Biochemist: The target is the nitrite reductase small subunit NirD from Silvimonas: MKQFQKICALHEIPSQGARVVNTDRQSQAIALFRTADDKVYALDDHCPHKGGALSHGLVFGGAVACPLHNFKVDLATGGAMAPEQGQVPCHTVEVRDGEVWLAVS

The starting nanobody, numbered sequentially, is: QVQLVESGGGLVQAGASLRLSCAASGSLLYFVGDSMGWYRQAPGKQRELVAAIILANNKPNYADSVKGRFTISRDRAKNMVYLQMNSLKPEDTAVYYCNFREERDSGSEDSWGQGTQVTVSS

This is the structural model for those sequences.
Amino acid sequence: MKQFQKICALHEIPSQGARVVNTDRQSQAIALFRTADDKVYALDDHCPHKGGALSHGLVFGGAVACPLHNFKVDLATGGAMAPEQGQVPCHTVEVRDGEVWLAVS
Amino acid sequence: QVQLVESGGGLVQAGASLRLSCAASGSLLYFVGDSMGWYRQAPGKQRELVAAIILANNKPNYADSVKGRFTISRDRAKNMVYLQMNSLKPEDTAVYYCNFREERDSGSEDSWGQGTQVTVSS
């Protein structure tokens, strides 16, 4: 059974942008990405190519591009988009009545 | 939401020490500026800050009345926050509440534990 924590309002995440949340259970922060259609995705805040913060990337469609090398990650799967390879861990997130809930277990 | 459970309260003599513990549920999620800490409320008085720690940088803040006597700390792996209370005085008698404070654009939001009684007899 998944446990969720309400972490912020949807409007506190920039549209086509990100907000970073911390946890002590892992060293890697989690990036919350908001797409133009107000869906929210949660990925580790780490670009698999050169280790930069994925949250600083350009959000467009269902993807985020790393700002340094245009390395693209699919927000739904965490997978690198061709021709690149790599995977970013995803976390379960839900939008409920304008509030963002992130799974904690 | 976030559940907080205090322990470690009790009855002690003036000059004694106590350590309060606060357990936070699950994996605590927090933004920059969020804090955990301790407030206390004596009968007939308003709840007042005792000590708080900013979670992102572990920077502590203390009420003037407890500086030098109380120390806040945390165990990140266990989601625990502690208040070491030394040189206790009768005026420290209160219900002590664990707090998680979220800083939002519209102001602070607080989560509270149920409280633990500390009584210091002379």

Structural biologist: Every structure here is computed, and every gain or loss is an estimate rather than a measurement.

Biochemist: The first trial is L29I/Y30N, in the binder's CDR1. With no reliable starting pose, the old contacts are unknown. How does the variant compare?

Structural biologist: It is predicted to bind worse. It has no dependable pose either, so contacts offer no explanation.

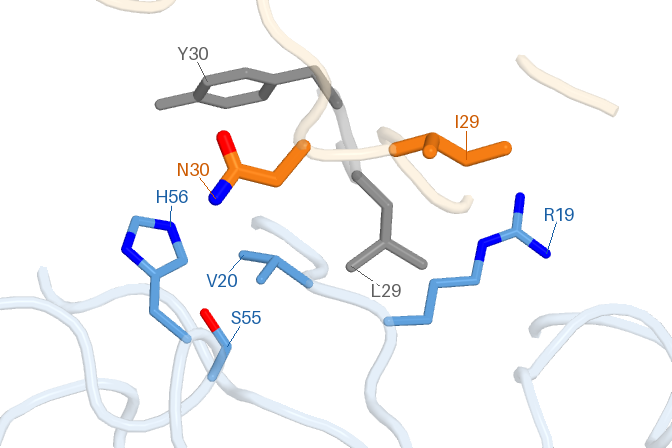
L29I/Y30N near target Arg19 and Val20, with the old binder overlaid on the new pose; old side chains are gray, new ones orange and target residues blue. Throughout, dashed lines are the polar contacts of just the one model drawn; the text follows the consensus of the predictions, so the two can differ.

Biochemist: Were the starting binder to carry S27F/Y30D, also in CDR1, how would it fare?

Structural biologist: Likely worse. Its placement remains uncertain, and the two edits can't be judged separately.

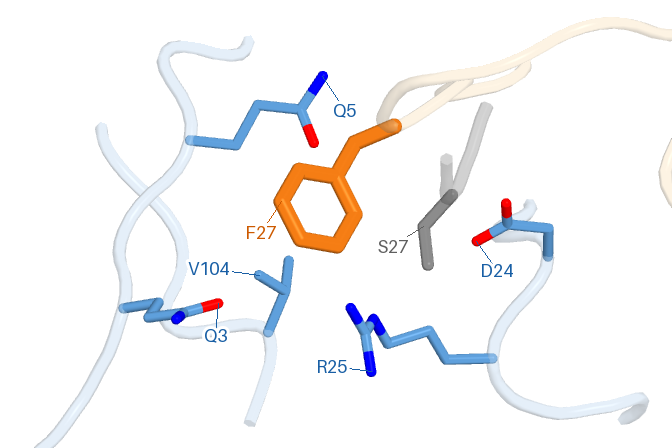
S27F near target Gln5 and Asp24, with the old binder overlaid on the new pose.

Biochemist: Is F100T, in CDR3, a gain, a loss or neutral?

Structural biologist: A predicted loss. A small polar side chain replaces an aromatic one, but without a trustworthy pose the reason is unclear.

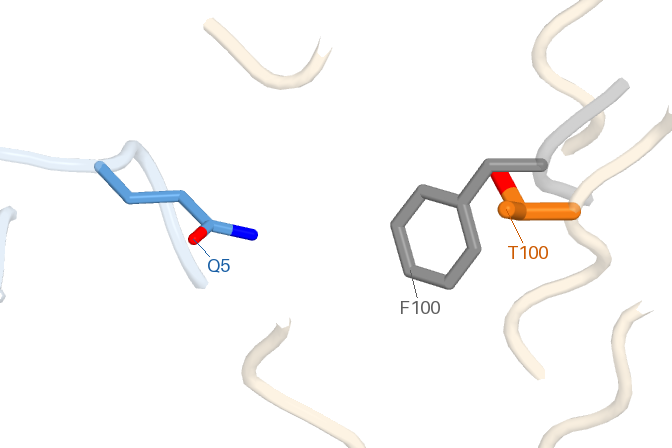
F100T with target Gln5.

Biochemist: Would switching to L29Q improve the starting design?

Structural biologist: No, it's a predicted setback. With polar glutamine here, the binder still finds no convincing position.

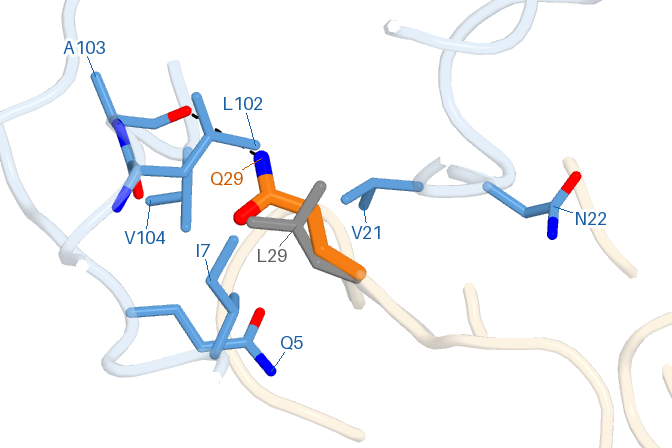
L29Q with target Gln5, Ile7 and Val21.

Biochemist: Does L29F, at the same position, help the binder stick?

Structural biologist: Yes, predicted binding improves, making this the working design. A pose emerges, with Phe29 against target Gln5, Ile7, Thr23, Leu102, Ala103 and Val104, plus a backbone hydrogen bond to Gln5. The broad ring probably covers this largely hydrophobic patch better than leucine can.

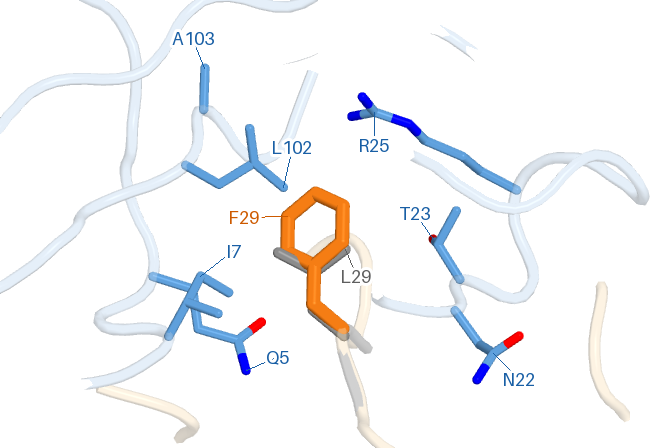
L29F with target Gln5, Ile7 and Leu102.

Biochemist: Binder Ser27 rests on target Val104, while Leu28 only grazes Gln5 and Asn22 through Asp24. How does binding compare following S27N/L28W?

Structural biologist: It is predicted to be far better, and both edits are kept. Asn27 just brushes target Gln5, but Trp28 lies against Gln3 and Val104 and makes backbone hydrogen bonds to Gln5 and Thr23. The large indole may anchor the loop, though neither edit is isolated.

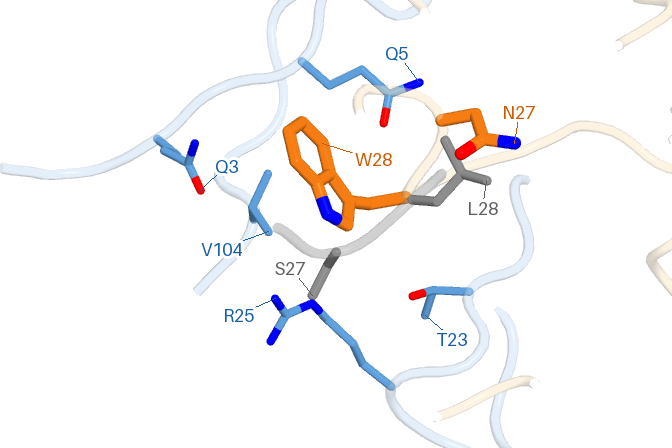
S27N/L28W with target Gln3, Gln5 and Val104.

Biochemist: Binder Phe31 sits against target Ile7, Arg19 and Val21. How would F31M fare?

Structural biologist: Likely far worse than the working design. Met31 touches target Ile7, Cys8 and Arg19 but leaves Val21, and binder Trp28 loses its hold on Gln5 and Val104. In this setting, the flexible chain seems to support the loop less well.

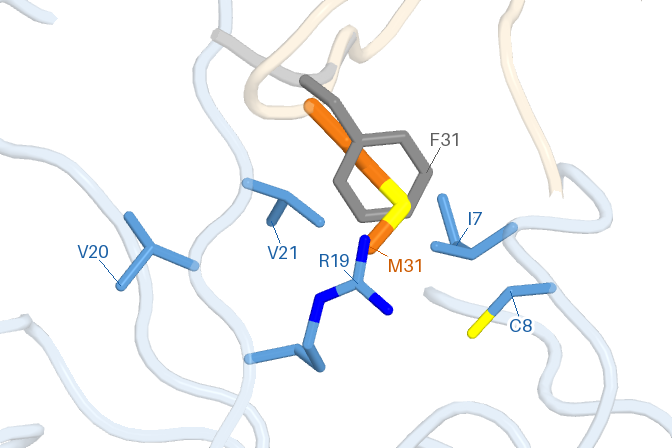
F31M with target Ile7, Arg19 and Val21.

Biochemist: Take F29R/F31M. Besides Phe31's contacts, it involves Phe29's patch, which now includes target Val21 and Ile30. Gain, loss or neutral?

Structural biologist: A large predicted loss, with no reliable pose. Burying arginine's charge among hydrophobic residues is probably costly, but F31M already hurts on its own.

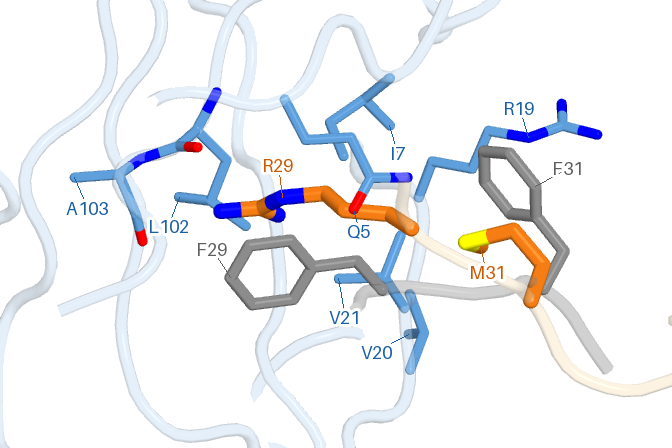
F29R/F31M overlaid on the earlier pose, near target Ile7 and Arg19.

Biochemist: Would F29M alone, on that same patch, improve the working design?

Structural biologist: No, it's a major predicted setback. Met29 keeps much of the patch but loses target Ile30, Ala103 and Val104. The pose shifts, and binder Trp28 trades its bonds to Gln5 and Thr23 for bonds to Asp24. Hydrophobicity alone seems insufficient; the ring's shape probably matters.

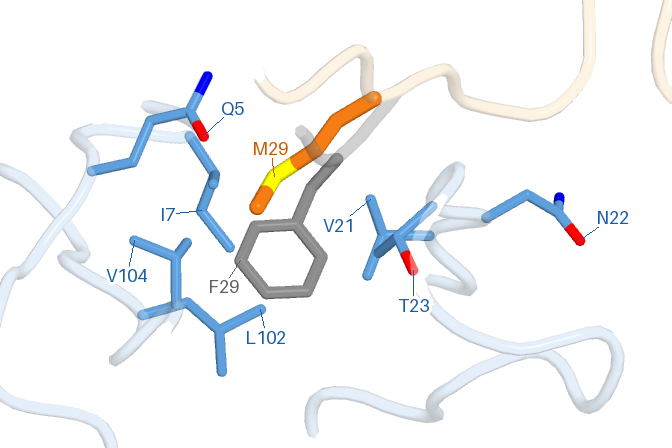
F29M with target Ile7, Val21 and Leu102.

Biochemist: Binder Phe31 still meets target Ile7, Arg19 and Val21, and Val32 scarcely reaches Asn22. Does F31M/V32E help?

Structural biologist: Yes, predicted binding improves, and both edits join the working design. Met31 retains all three contacts, while Glu32 lightly touches target Arg19 and Val20. The pose shifts, giving binder Asn27 backbone hydrogen bonds to Gln5 and Asp24 and pairing Trp28's backbone with Asp24's. Since F31M alone does badly, V32E makes the difference alongside methionine. Attraction to Arg19 may contribute, but no salt bridge appears.

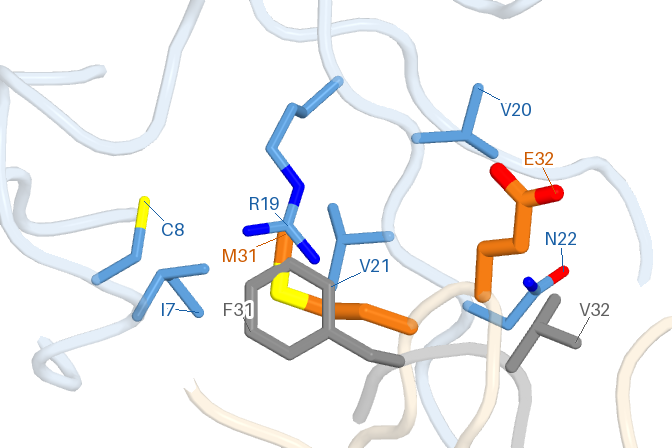
F31M/V32E with target Ile7, Arg19 and Val20.

Biochemist: Binder Gly26 only skims target Asp24. How does binding compare following G26T?

Structural biologist: It is predicted to be worse. Thr26 makes no lasting contact, the pose moves, and binder Asn27 and Trp28 lose backbone bonds to target Asp24. Glycine may allow a loop shape that branched threonine resists.

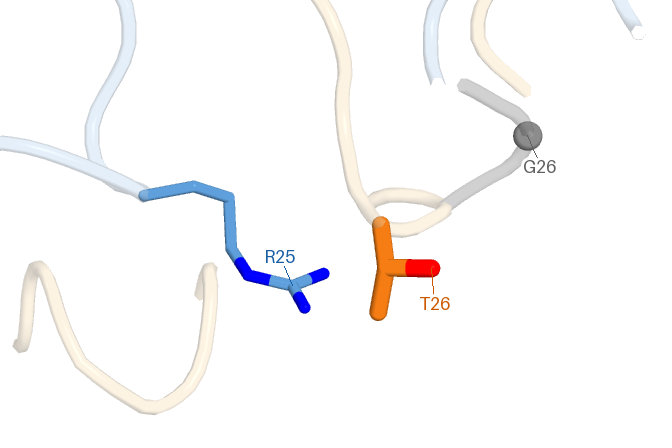
G26T near target Arg25, with the old binder overlaid on the new pose.

Biochemist: Binder Phe29 now covers target Gln5, Ile7, Val21 and Thr23, while Asp105 in CDR3 lies against the like-charged Glu12. How would F29L/D105P fare?

Structural biologist: Likely far worse. Pro105 still touches target Glu12, without the repulsion. Leu29 reaches Leu102 and Val104 but loses Ile7, and the backbone pairing with Asp24 goes. Losing the ring is a plausible cause, though proline could also distort CDR3.

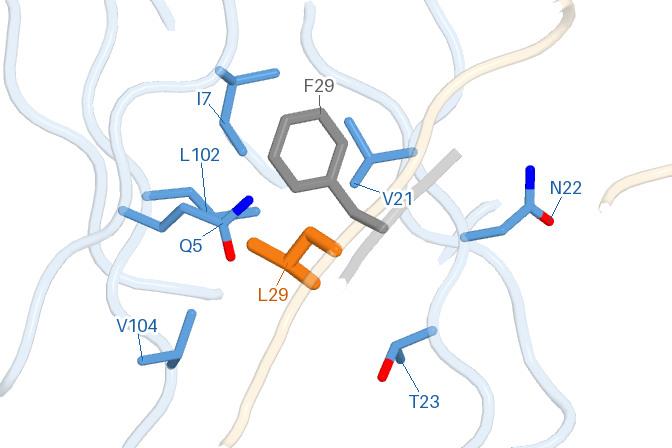
F29L with target Ile7, Leu102 and Val104.

Biochemist: Binder Asn27 has backbone bonds to target Gln5 and Asp24 and leans on Val104; Met31 covers Ile7, Arg19 and Val21. Is N27Y/M31E a gain, a loss or neutral?

Structural biologist: A large predicted loss. Glu31 forms a salt bridge with target Arg19 but gives up the hydrophobic packing, Tyr27 hardly reaches Gln5, and the pose shifts. One charge pair apparently can't repay those losses, whichever edit matters more.

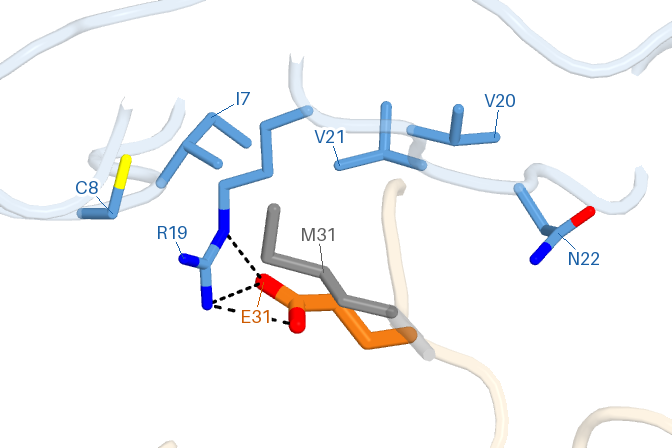
M31E with target Ile7, Arg19 and Val21.

Biochemist: Binder Trp28 and Tyr30 lie against target Asp24 and Asn22 respectively, each bonded backbone to backbone. Would W28R/Y30P be an improvement?

Structural biologist: No, it's a severe predicted setback, and the pose becomes unreliable. Proline lacks a backbone amide hydrogen, which could break the pairing, but losing the indole may matter too.

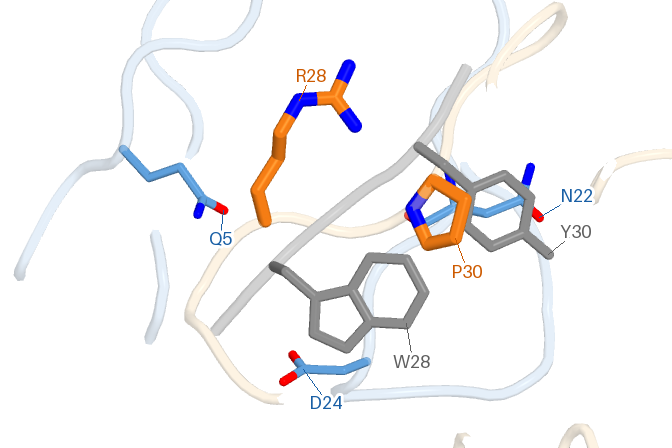
W28R/Y30P overlaid on the earlier pose, near target Asn22 and Asp24.

Biochemist: Does Y30N alone, at that contact with target Asn22, help binding?

Structural biologist: No, predicted binding is far worse. Asn30 keeps the backbone bond but no longer packs against target Asn22, and the loop shifts out of its pairing with Asp24. Tyrosine's ring probably helps hold the loop in register.

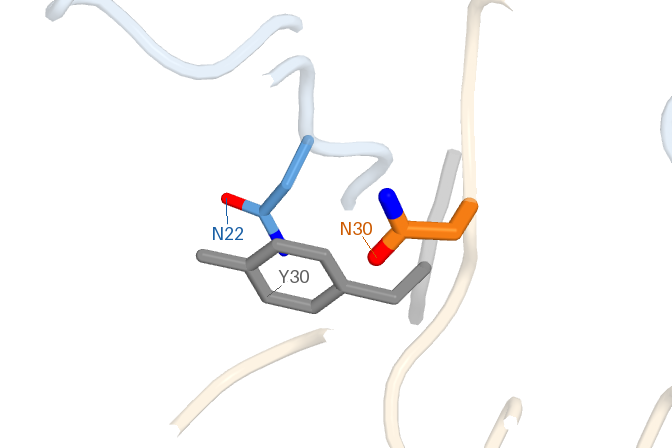
Y30N with target Asn22.

Biochemist: How does binding compare following Y30L/E32A, which replaces that tyrosine and the glutamate grazing target Arg19 and Val20?

Structural biologist: It is predicted to be far worse, with no dependable pose. Both old residues matter in earlier trials, so either edit could be responsible.

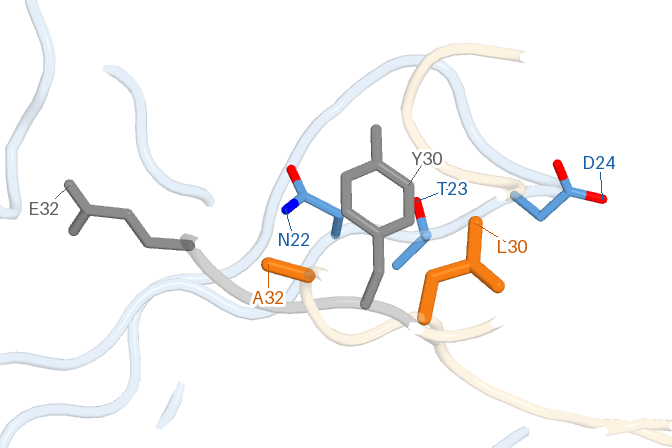
Y30L/E32A near target Asn22, Thr23 and Asp24.

Biochemist: Again binder Tyr30 is on target Asn22, and Asp105 is beside Glu12. How would Y30S/D105Y fare?

Structural biologist: Likely far worse. Tyr105 lies against target His11 and Glu12, with a backbone hydrogen bond to the latter. Ser30, like Asn30, keeps its backbone bond but loses the packing. That may outweigh any benefit from Tyr105, which is untested alone.

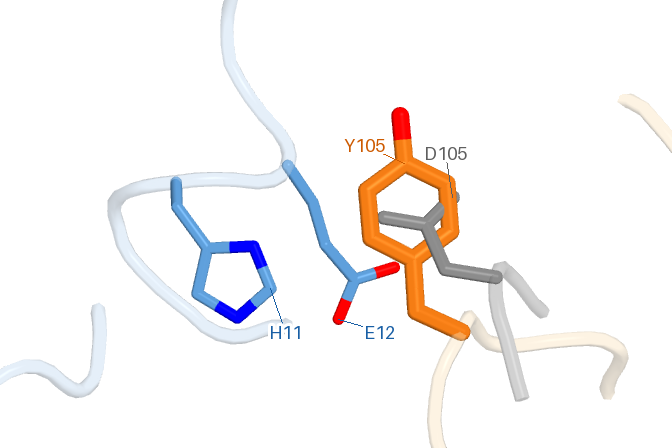
D105Y with target His11 and Glu12.

Biochemist: Which design comes out best overall?

Structural biologist: The one carrying S27N/L28W/L29F/F31M/V32E, predicted to bind far better than the start, with moderate confidence in its interface. Its sequence is: QVQLVESGGGLVQAGASLRLSCAASGNWFYMEGDSMGWYRQAPGKQRELVAAIILANNKPNYADSVKGRFTISRDRAKNMVYLQMNSLKPEDTAVYYCNFREERDSGSEDSWGQGTQVTVSS

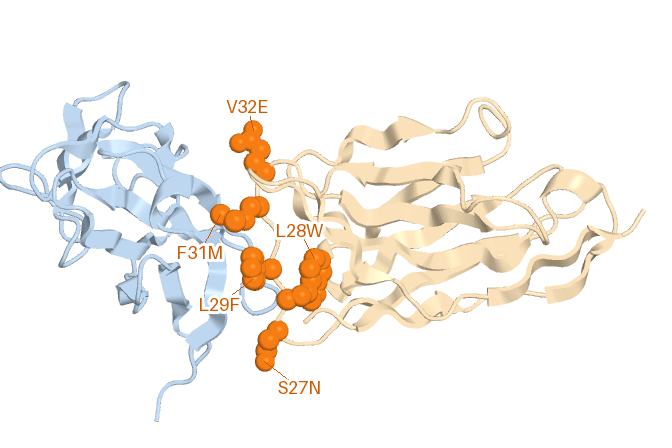
The final complex, with the target pale blue, the binder pale orange and side chains that differ from the start as orange spheres.

Biochemist: What does this target want from a binder?

Structural biologist: The predictions favor a CDR1 whose backbone runs along target Asn22 to Asp24, with framework Arg76 also hydrogen bonding to Asn22. They favor phenylalanine at binder position 29, over target Gln5, Ile7, Val21 and Thr23, and tyrosine at 30 against Asn22. Asparagine at 27 and tryptophan at 28 are favored as a pair, with flexible glycine before them. Position 31 appears to need a hydrophobic side chain over target Ile7, Arg19 and Val21, with methionine favored only alongside Glu32.

Binder Asp105 still faces target Glu12, and whether relieving that repulsion helps is unresolved. The predictions argue against giving up the rings at 29 and 30, adding threonine at 26 or, more tentatively, trading hydrophobic packing at 29 or 31 for charge.